# Fitting a minibinder to a YokE-like PH domain

Phenylalanine, leucine and proline side chains offer no hydrogen bonds, so a partner must recognize them largely by shape and nonpolar contact. That was the problem posed by this site on a YokE-like PH domain-containing protein from Bacillaceae, where a loop rich in such residues lay beside strands of mixed polar and hydrophobic character.

Target sequence: MRTVEKWRNSLLSPCEHIIDEITATFEVKENFGITYKFGNMIATNKRLILYTKFPLFGLRETTVYHYEEIIRIDVVKSLFSFHNGVSVAVKLVNKGNTKLFLETIKLFSNHAPGIRNFQQSDRDVL

Starting minibinder, 63 residues: EIEMELKYENGKLYYVARYDGRTARLPATQDKDDPNVFIVYDENGKTFAVAKIGDEVFIIQSN

In silico complex, binder last:
């Protein structure tokens, strides 16, 4: 029997299911600063979802990260980076396994076109 | 864009957060095991945890 929280189902599109999830503090570095977000990062068969519920002010936030936009995953530093210069580091884990989670992301990002073909390997002679 | 700080007022520790002209000021206590961790008590008696490292204050546990 599988139990899925109602709020998790409301995040998912059709034919989307959760592969892995961690609850942690995330350090999100952007062009001008660093933001710390506490919440759930959910790896699905389609994308990464960071869901945060701030304990005050009724604030909730959903941020989507796409596997094909990831340019680097460093499992040792618990860090992943995107084309646009954003990076996300997993700082403090409350639930889940960070190493396994990042290996899952790495697997899905390796199937995304573009980045792994960056060196352009044309094997045909024209 | 939430501003968060920890400050002492009259010998008591408070967590202060500001967002969009709204302010919350809640009593806090330092964790007995980790001096960088602070437990914050909301108006309903529920708690969450923040860390302070240097000047940075951030949520590390909620619910």
């Amino acid at each position: 029997m599988r139990t899925v929280e109602k709020w998790r189902n409301s995040l998912l599109s059709p034919c989307e299911h959760i592969i892995d999830e961690i609850t942690a503090t995330f350090e999100v570095k952007e062009n001008f600063g660093i933001t710390y977000k506490f919440g759930n990062m959910i790896a699905t068969n389609k994308r990464l979802i960071l869901y945060t519920k701030f304990p005050l002010f009724g604030l909730r936030e959903t941020t989507v990260y796409h596997y094909e936009e990831i340019i680097r995953i460093d499992v040792v530093k618990s860090l992943f980076s995107f084309h646009n210069g954003v990076s996300v580091a997993v700082k403090l884990v409350n639930k889940g396994n960070t190493k396994l989670f990042l290996e899952t992301i790495k697997l899905f990002s390796n199937h995304a076109p573009g980045i792994r073909n960056f060196q352009q390997s044309d094997r045909d002679v024209l | 864009e939430i501003e968060m700080e920890l400050k002492y007022e009259n010998g008591k520790l408070y967590y202060v957060a500001r967002y969009d002209g709204r302010t919350a000021r809640l009593p806090a206590t330092q964790d007995k095991d980790d001096p960088n961790v602070f437990i914050v008590y909301d108006e309903n008696g529920k708690t969450f945890a923040v860390a302070k490292i240097g000047d940075e204050v951030f949520i590390i546990q909620s619910n």

All structures and binding effects were predicted by computation, and none was measured experimentally.

In the starting model, binder Ile2, Met4, Ala17, Tyr19, Arg22, Ala24, Leu26 and Phe48 gathered around the target loop bearing Phe54, Pro55, Leu56, Phe57 and Leu59. The binder's sixth strand reached both that loop and the target's strand residues Thr25, Tyr36, Phe38 and Leu92. A script chose the substitutions, and each candidate was compared with the parent, the best design up to that point.

1. Y15F with I59R was predicted to impair binding. Binder Tyr15, in the second strand, had only grazed target Phe54 and Leu56. Binder Ile59, in the sixth, had nestled against target Phe38, Phe54 and Pro55 while its backbone hydrogen-bonded to target Thr25. The candidate could not be placed reliably, so its contacts were unknown, but a charge among those nonpolar rings was a plausible cause.

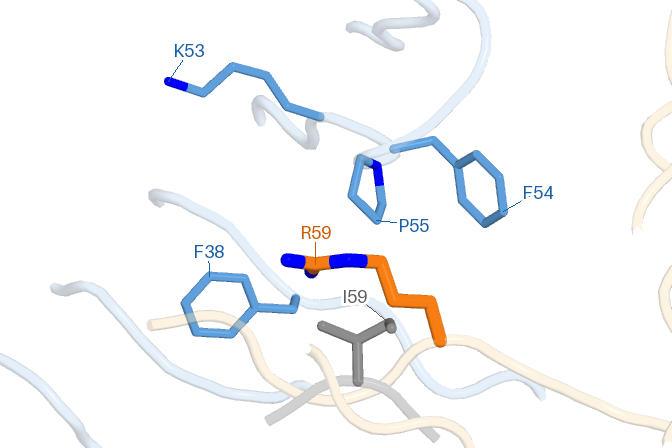
Binder I59R, with the old side chain in gray, the new one in orange, and target Phe38, Lys53, Phe54 and Pro55 in blue. Throughout, dashed lines are the polar contacts of just the one model drawn; the text follows the consensus of the predictions, so the two can differ.

2. R22F with I59F was predicted to impair binding severely. Binder Arg22, in the third strand, had rested against target Phe57, and no dependable arrangement emerged for either new ring. Phenylalanine kept binder position 59 hydrophobic, so any harm there probably came from size or shape.

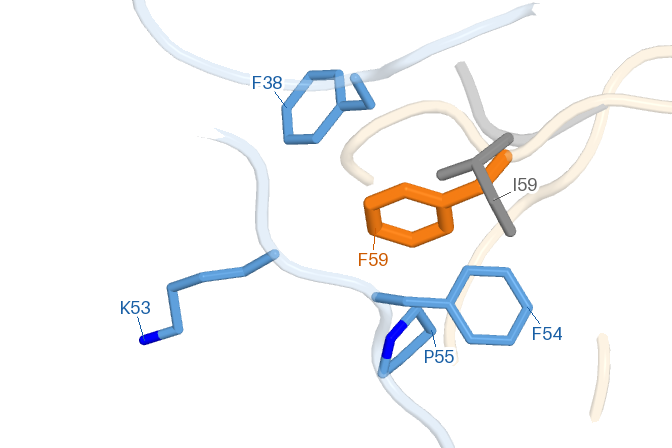
Binder I59F beside target Phe38, Lys53, Phe54 and Pro55.

3. R22M and F48Y together impaired predicted binding. In the parent, binder Arg22 had met target Phe57, and binder Phe48, in the fifth strand, had covered target Pro55 and Leu56. Tyrosine's hydroxyl may have been costly to bury there, but the modelled complex was uncertain and the methionine could also have contributed.

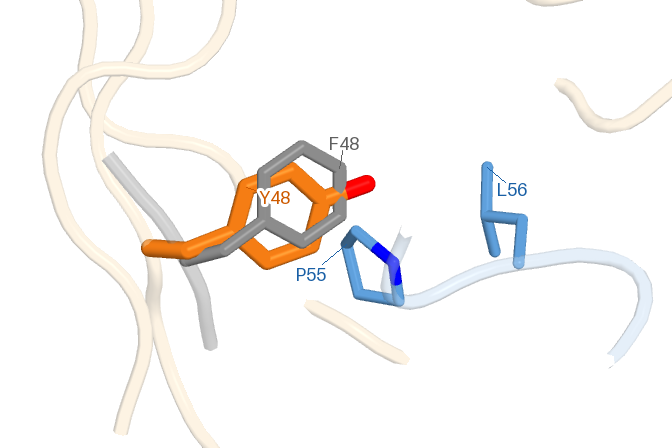
Binder F48Y with target Pro55 and Leu56.

4. Combining F48G and I60E was predicted to impair binding greatly. Glycine removed the ring that had covered target Pro55 and Leu56, while glutamate put a charge where binder Ile60, in the sixth strand, had touched target Leu92. Giving up hydrophobic contact at both the target's loop and its strands could explain why no convincing complex formed.

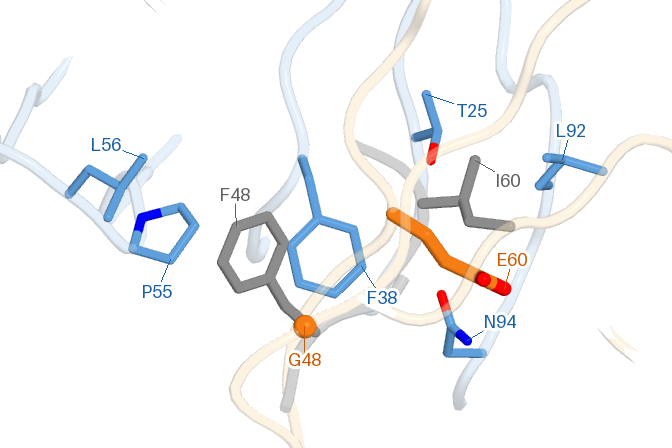
Binder I60E and F48G, laid onto the parent's pose, with target Thr25, Phe38, Pro55, Leu56, Leu92 and Asn94.

5. The candidate carrying T23F and F58N was predicted to bind less well. Binder Thr23, in the third strand, had merely brushed target Phe57, whereas binder Phe58, in the sixth, had leaned on target Thr25 and Tyr36. The new contacts were unresolved, though a small, polar asparagine was probably a poor replacement for that ring.

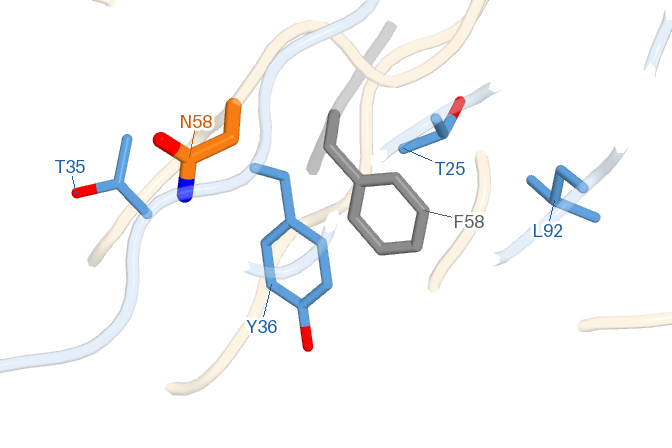
Binder F58N near target Thr25, Thr35, Tyr36 and Leu92.

6. Y19R plus L26R sharply impaired computed binding. Binder Tyr19, in the second strand, had lain against target Phe57 and Leu59, and binder Leu26, in the third, against target Leu56. No trustworthy placement was found, perhaps because the arginines presented charges to a loop whose side chains could not compensate them.

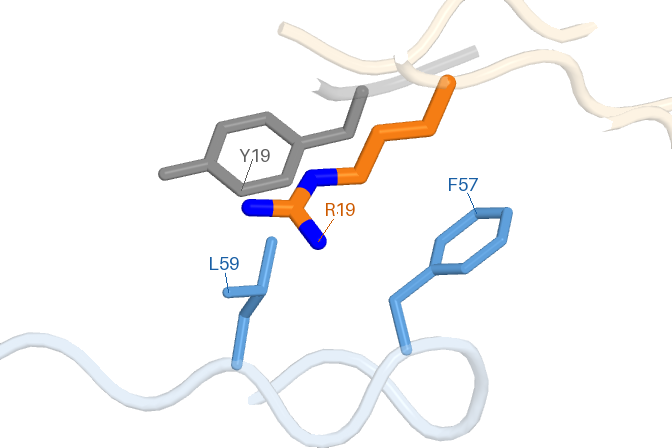
Binder Y19R beside target Phe57 and Leu59.

7. Y15R, F48R, I60P and Q61M were together predicted to impair binding severely, and left the complex ill defined. Binder Tyr15 and Gln61 had been marginal contacts, but binder Phe48 had engaged target Pro55 and Leu56, and binder Ile60 target Leu92. Arginine at 48 replaced a hydrophobic contact with a charge, and proline, lacking a backbone NH, may have distorted the sixth strand. Individual effects could not be separated.

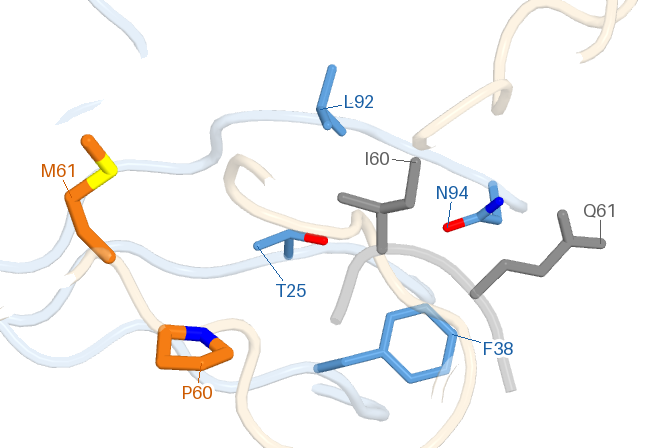
Binder I60P and Q61M, superimposed on the parent's pose, with target Thr25, Phe38, Leu92 and Asn94.

8. R18G with I60T was predicted to impair binding. Binder Arg18 had scarcely reached target Phe57, though glycine could have loosened the second strand. Threonine kept the branched shape of binder Ile60 but offered target Leu92 less nonpolar surface. Both explanations remained inferences, since the candidate had no reliable binding geometry.

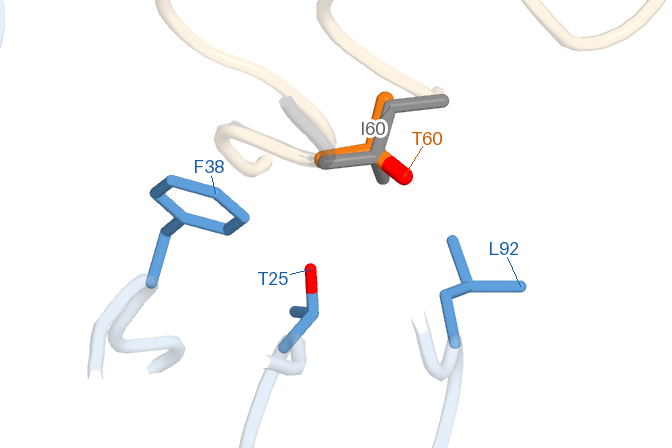
Binder I60T near target Thr25, Phe38 and Leu92.

9. E1S with I59V was predicted to improve binding, and this candidate became the parent. Binder position 1 made no lasting target contact in either form. Binder Val59 still met target Phe38, Phe54 and Pro55, although its backbone hydrogen bond to target Thr25 was absent from this model, and binder Ala24 lost touch with target Leu56. The smaller branched side chain may have fitted more easily, but the contacts alone did not explain the gain.

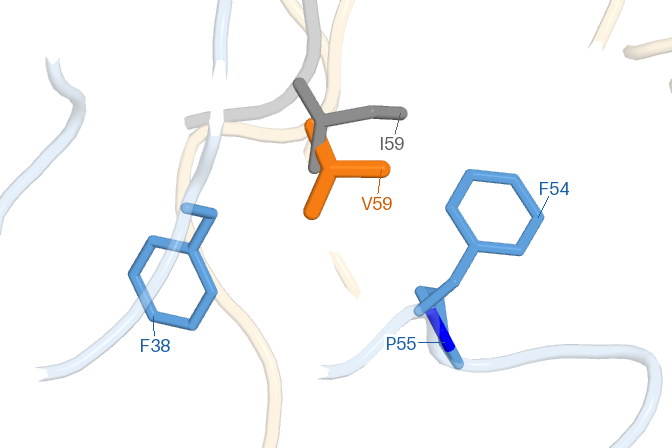
Binder I59V with target Phe38, Phe54 and Pro55.

10. Introducing Y19W and F58W greatly impaired predicted binding. Binder Tyr19 had already supplied a ring to target Phe57 and Leu59, as binder Phe58 had to target Thr25 and Tyr36. With tryptophans in their place the binder found no clear position, suggesting that at least one site had little room for a larger ring.

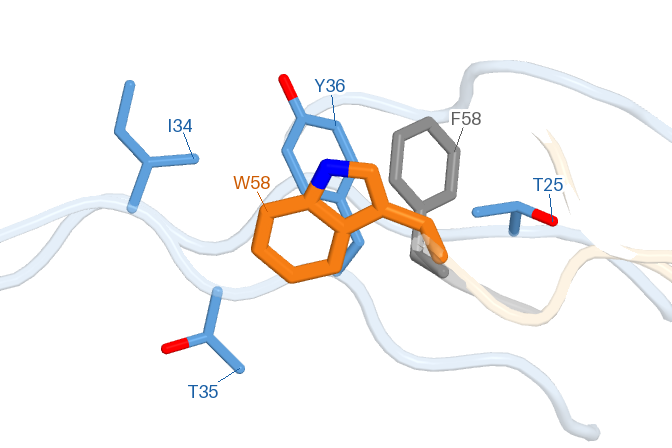
Binder F58W, laid onto the parent's pose, with target Thr25, Ile34, Thr35 and Tyr36.

11. Introducing I2P and F58M improved predicted binding, and both were carried forward. Pro2, in the binder's opening loop, kept isoleucine's contacts with target Phe54 and Leu59, and binder Met58 kept phenylalanine's with target Thr25 and Tyr36. The unchanged partners left the cause open: proline may have steadied the loop, or flexible methionine may have followed the target surface more closely.

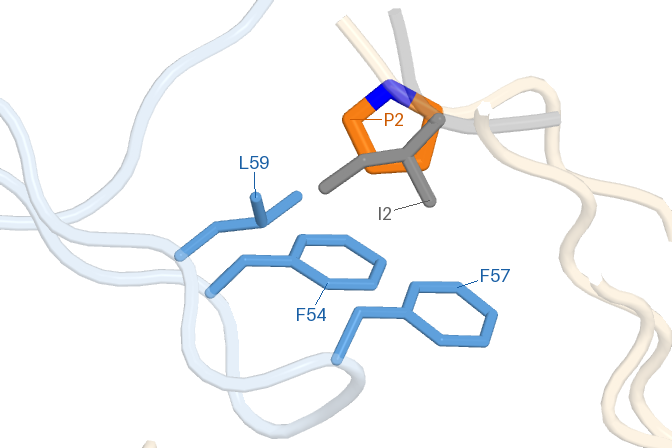
Binder I2P beside target Phe54, Phe57 and Leu59.

12. V59W and S62L were predicted to impair binding by a wide margin. In the parent, binder Val59 sat against target Phe38, Phe54 and Pro55 and again showed the backbone hydrogen bond to target Thr25, while binder Ser62 touched target Phe38. The candidate gave no credible complex. As in candidate 2, a bulky ring at binder position 59 may have pushed the sixth strand away.

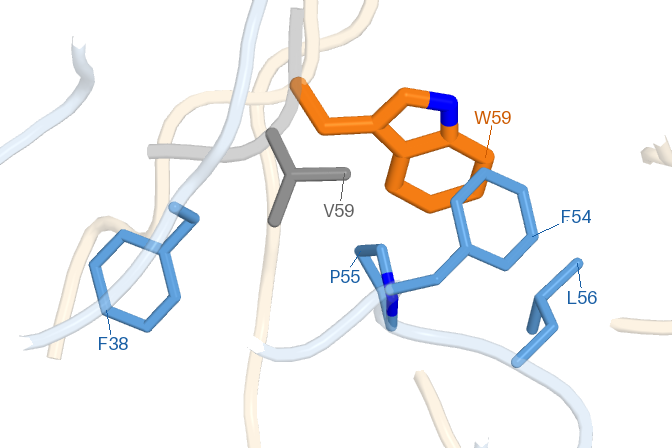
Binder V59W with target Phe38, Phe54, Pro55 and Leu56.

13. A24L with V59R also severely impaired modelled binding. Leucine added bulk where binder Ala24, in the third strand, had met target Phe57, and arginine put a long, charged chain where valine had faced target Phe38, Phe54 and Pro55. The new contacts could not be established, but the result echoed candidate 1, which also had arginine there.

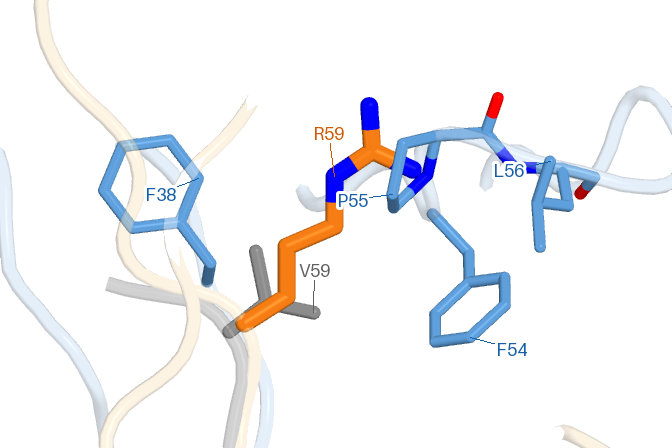
Binder V59R, overlaid on the parent's pose, with target Phe38, Phe54, Pro55 and Leu56.

14. M58F with Q61A was predicted to impair binding. The restored binder Phe58 met target Thr25 and Tyr36 as methionine had, and binder Ala61, like glutamine, only skimmed target Phe38 and Asn94. A backbone hydrogen bond between binder Asn63 and target Lys53 disappeared. Methionine may have suited position 58 better, though this pair did not isolate it.

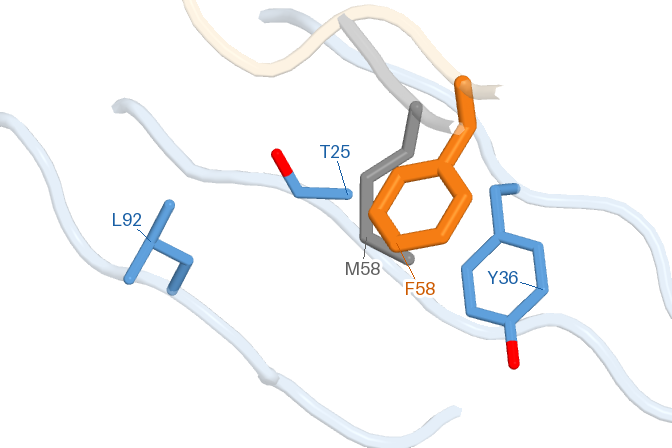
Binder M58F near target Thr25, Tyr36 and Leu92.

15. Q61A with S62I was predicted to improve binding, giving a new parent. Where binder Ser62 had touched only target Phe38, Ile62 also reached target Lys53 and Pro55, plausibly extending the sixth strand's nonpolar contact. Binder Ala61 stayed peripheral, and the bond from binder Asn63 to target Lys53 was again lost. Since candidate 14 shared both Q61A and that loss, the contrast pointed to Ile62, the retained Met58, or both.

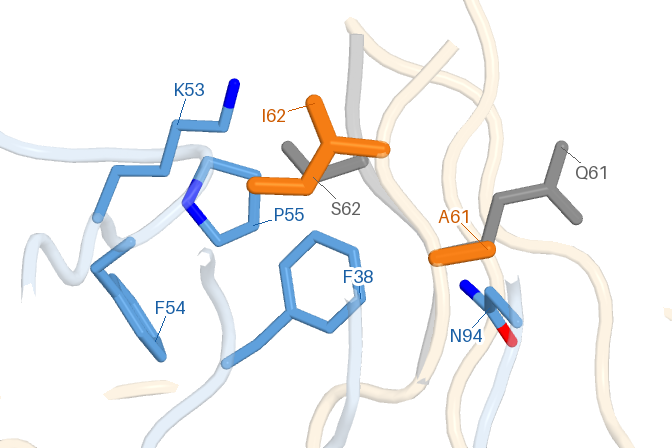
Binder S62I and Q61A with target Phe38, Lys53, Phe54, Pro55 and Asn94.

16. A17I and Y19W were predicted to impair binding greatly. In the second strand, binder Ile17 added target Leu56 to alanine's contacts with Phe54 and Phe57, and binder Trp19 retained target Phe57 and Leu59. However, binder Pro2 parted from target Leu59, and binder Ala24 from target Phe57. The added bulk seemed to prop the target loop away from its other partners.

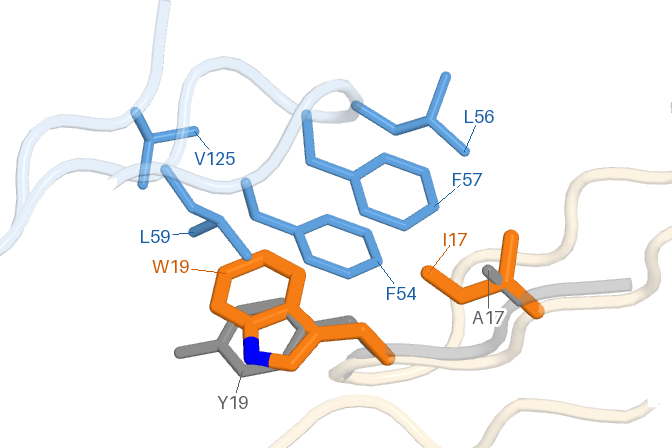
Binder A17I and Y19W with target Phe54, Leu56, Phe57, Leu59 and Val125.

17. R22Q plus I62W strongly impaired computed binding. Binder Gln22 preserved arginine's contact with target Phe57, and binder Trp62 added target Phe54 to isoleucine's partners, Phe38, Lys53 and Pro55. These contacts did not account for the decline. The large indole may have fitted awkwardly, or the lost positive charge may have mattered.

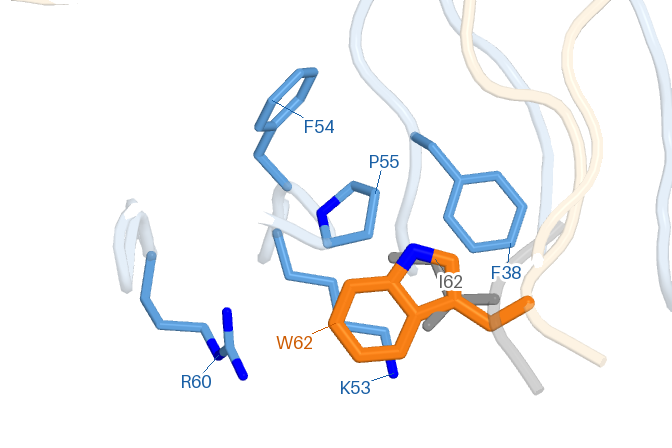
Binder I62W beside target Phe38, Lys53, Phe54, Pro55 and Arg60.

18. Y15F, D34H, D42K and E56H were together predicted to improve binding, and all were kept. Binder Lys42, in the fourth strand, hydrogen-bonded to the backbone of target Pro55, where aspartate had made no stable contact. Binder Phe15 still grazed target Phe54 and Leu56, binder loop position 34 still had no steady partner, and binder His56 met target Tyr36 as glutamate had. Lysine can donate to a backbone carbonyl, making the new bond a plausible cause, although removing three negative charges could also have helped.

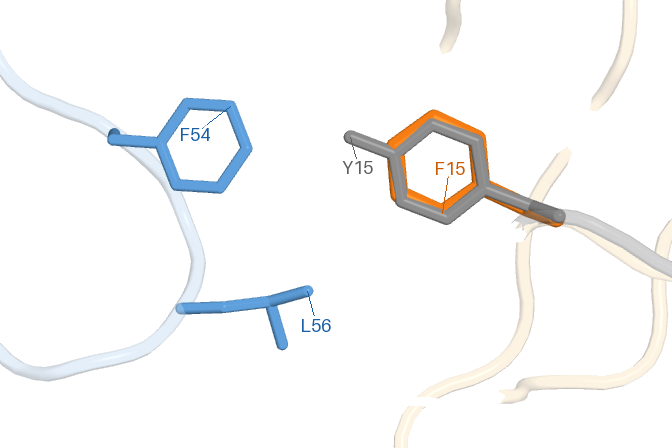
Binder Y15F with target Phe54 and Leu56.

Candidate 18 was the best design overall, with a confidently modelled interface and far better predicted binding than the start. It carried E1S, I2P, Y15F, D34H, D42K, E56H, F58M, I59V, Q61A and S62I.

Final sequence: SPEMELKYENGKLYFVARYDGRTARLPATQDKDHPNVFIVYKENGKTFAVAKIGDHVMVIAIN

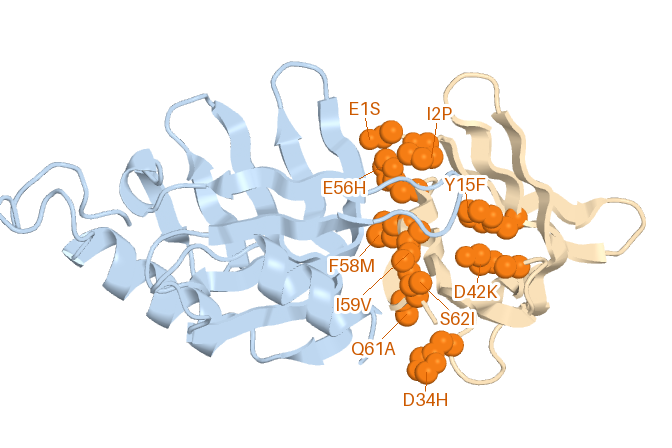
The final complex, with the target in pale blue, the binder in pale orange, and side chains that differ from the start as orange spheres.

The predictions favored a sixth binder strand lined with moderately sized hydrophobic side chains: Met58 against target Thr25 and Tyr36, small branched Val59 against target Phe38, Phe54 and Pro55, Ile60 against target Leu92, and Ile62 against target Phe38, Lys53 and Pro55. Backbone hydrogen bonds joined binder Val59 to target Thr25 and binder Ile60 to target Asn94, with binder His56 lying beside target Tyr36.

Around the target's hydrophobic loop, they favored keeping binder Tyr19 and Phe48 as rings, Pro2, Met4 and Leu26 as nonpolar contacts, Ala17 and Ala24 small, and Arg22 alongside target Phe57. Binder Lys42 supplied a hydrogen-bond donor for the loop's backbone.

Because substitutions always came in groups, these preferences were inferred from patterns. The predictions disfavored candidates with charges at binder positions 19, 26, 48, 59 or 60, small polar residues at 58 or 60, glycine or proline in the contacting strands, aromatic rings at 59, or tryptophan at 19, 58 or 62. On the whole, they favored close nonpolar fit over added bulk.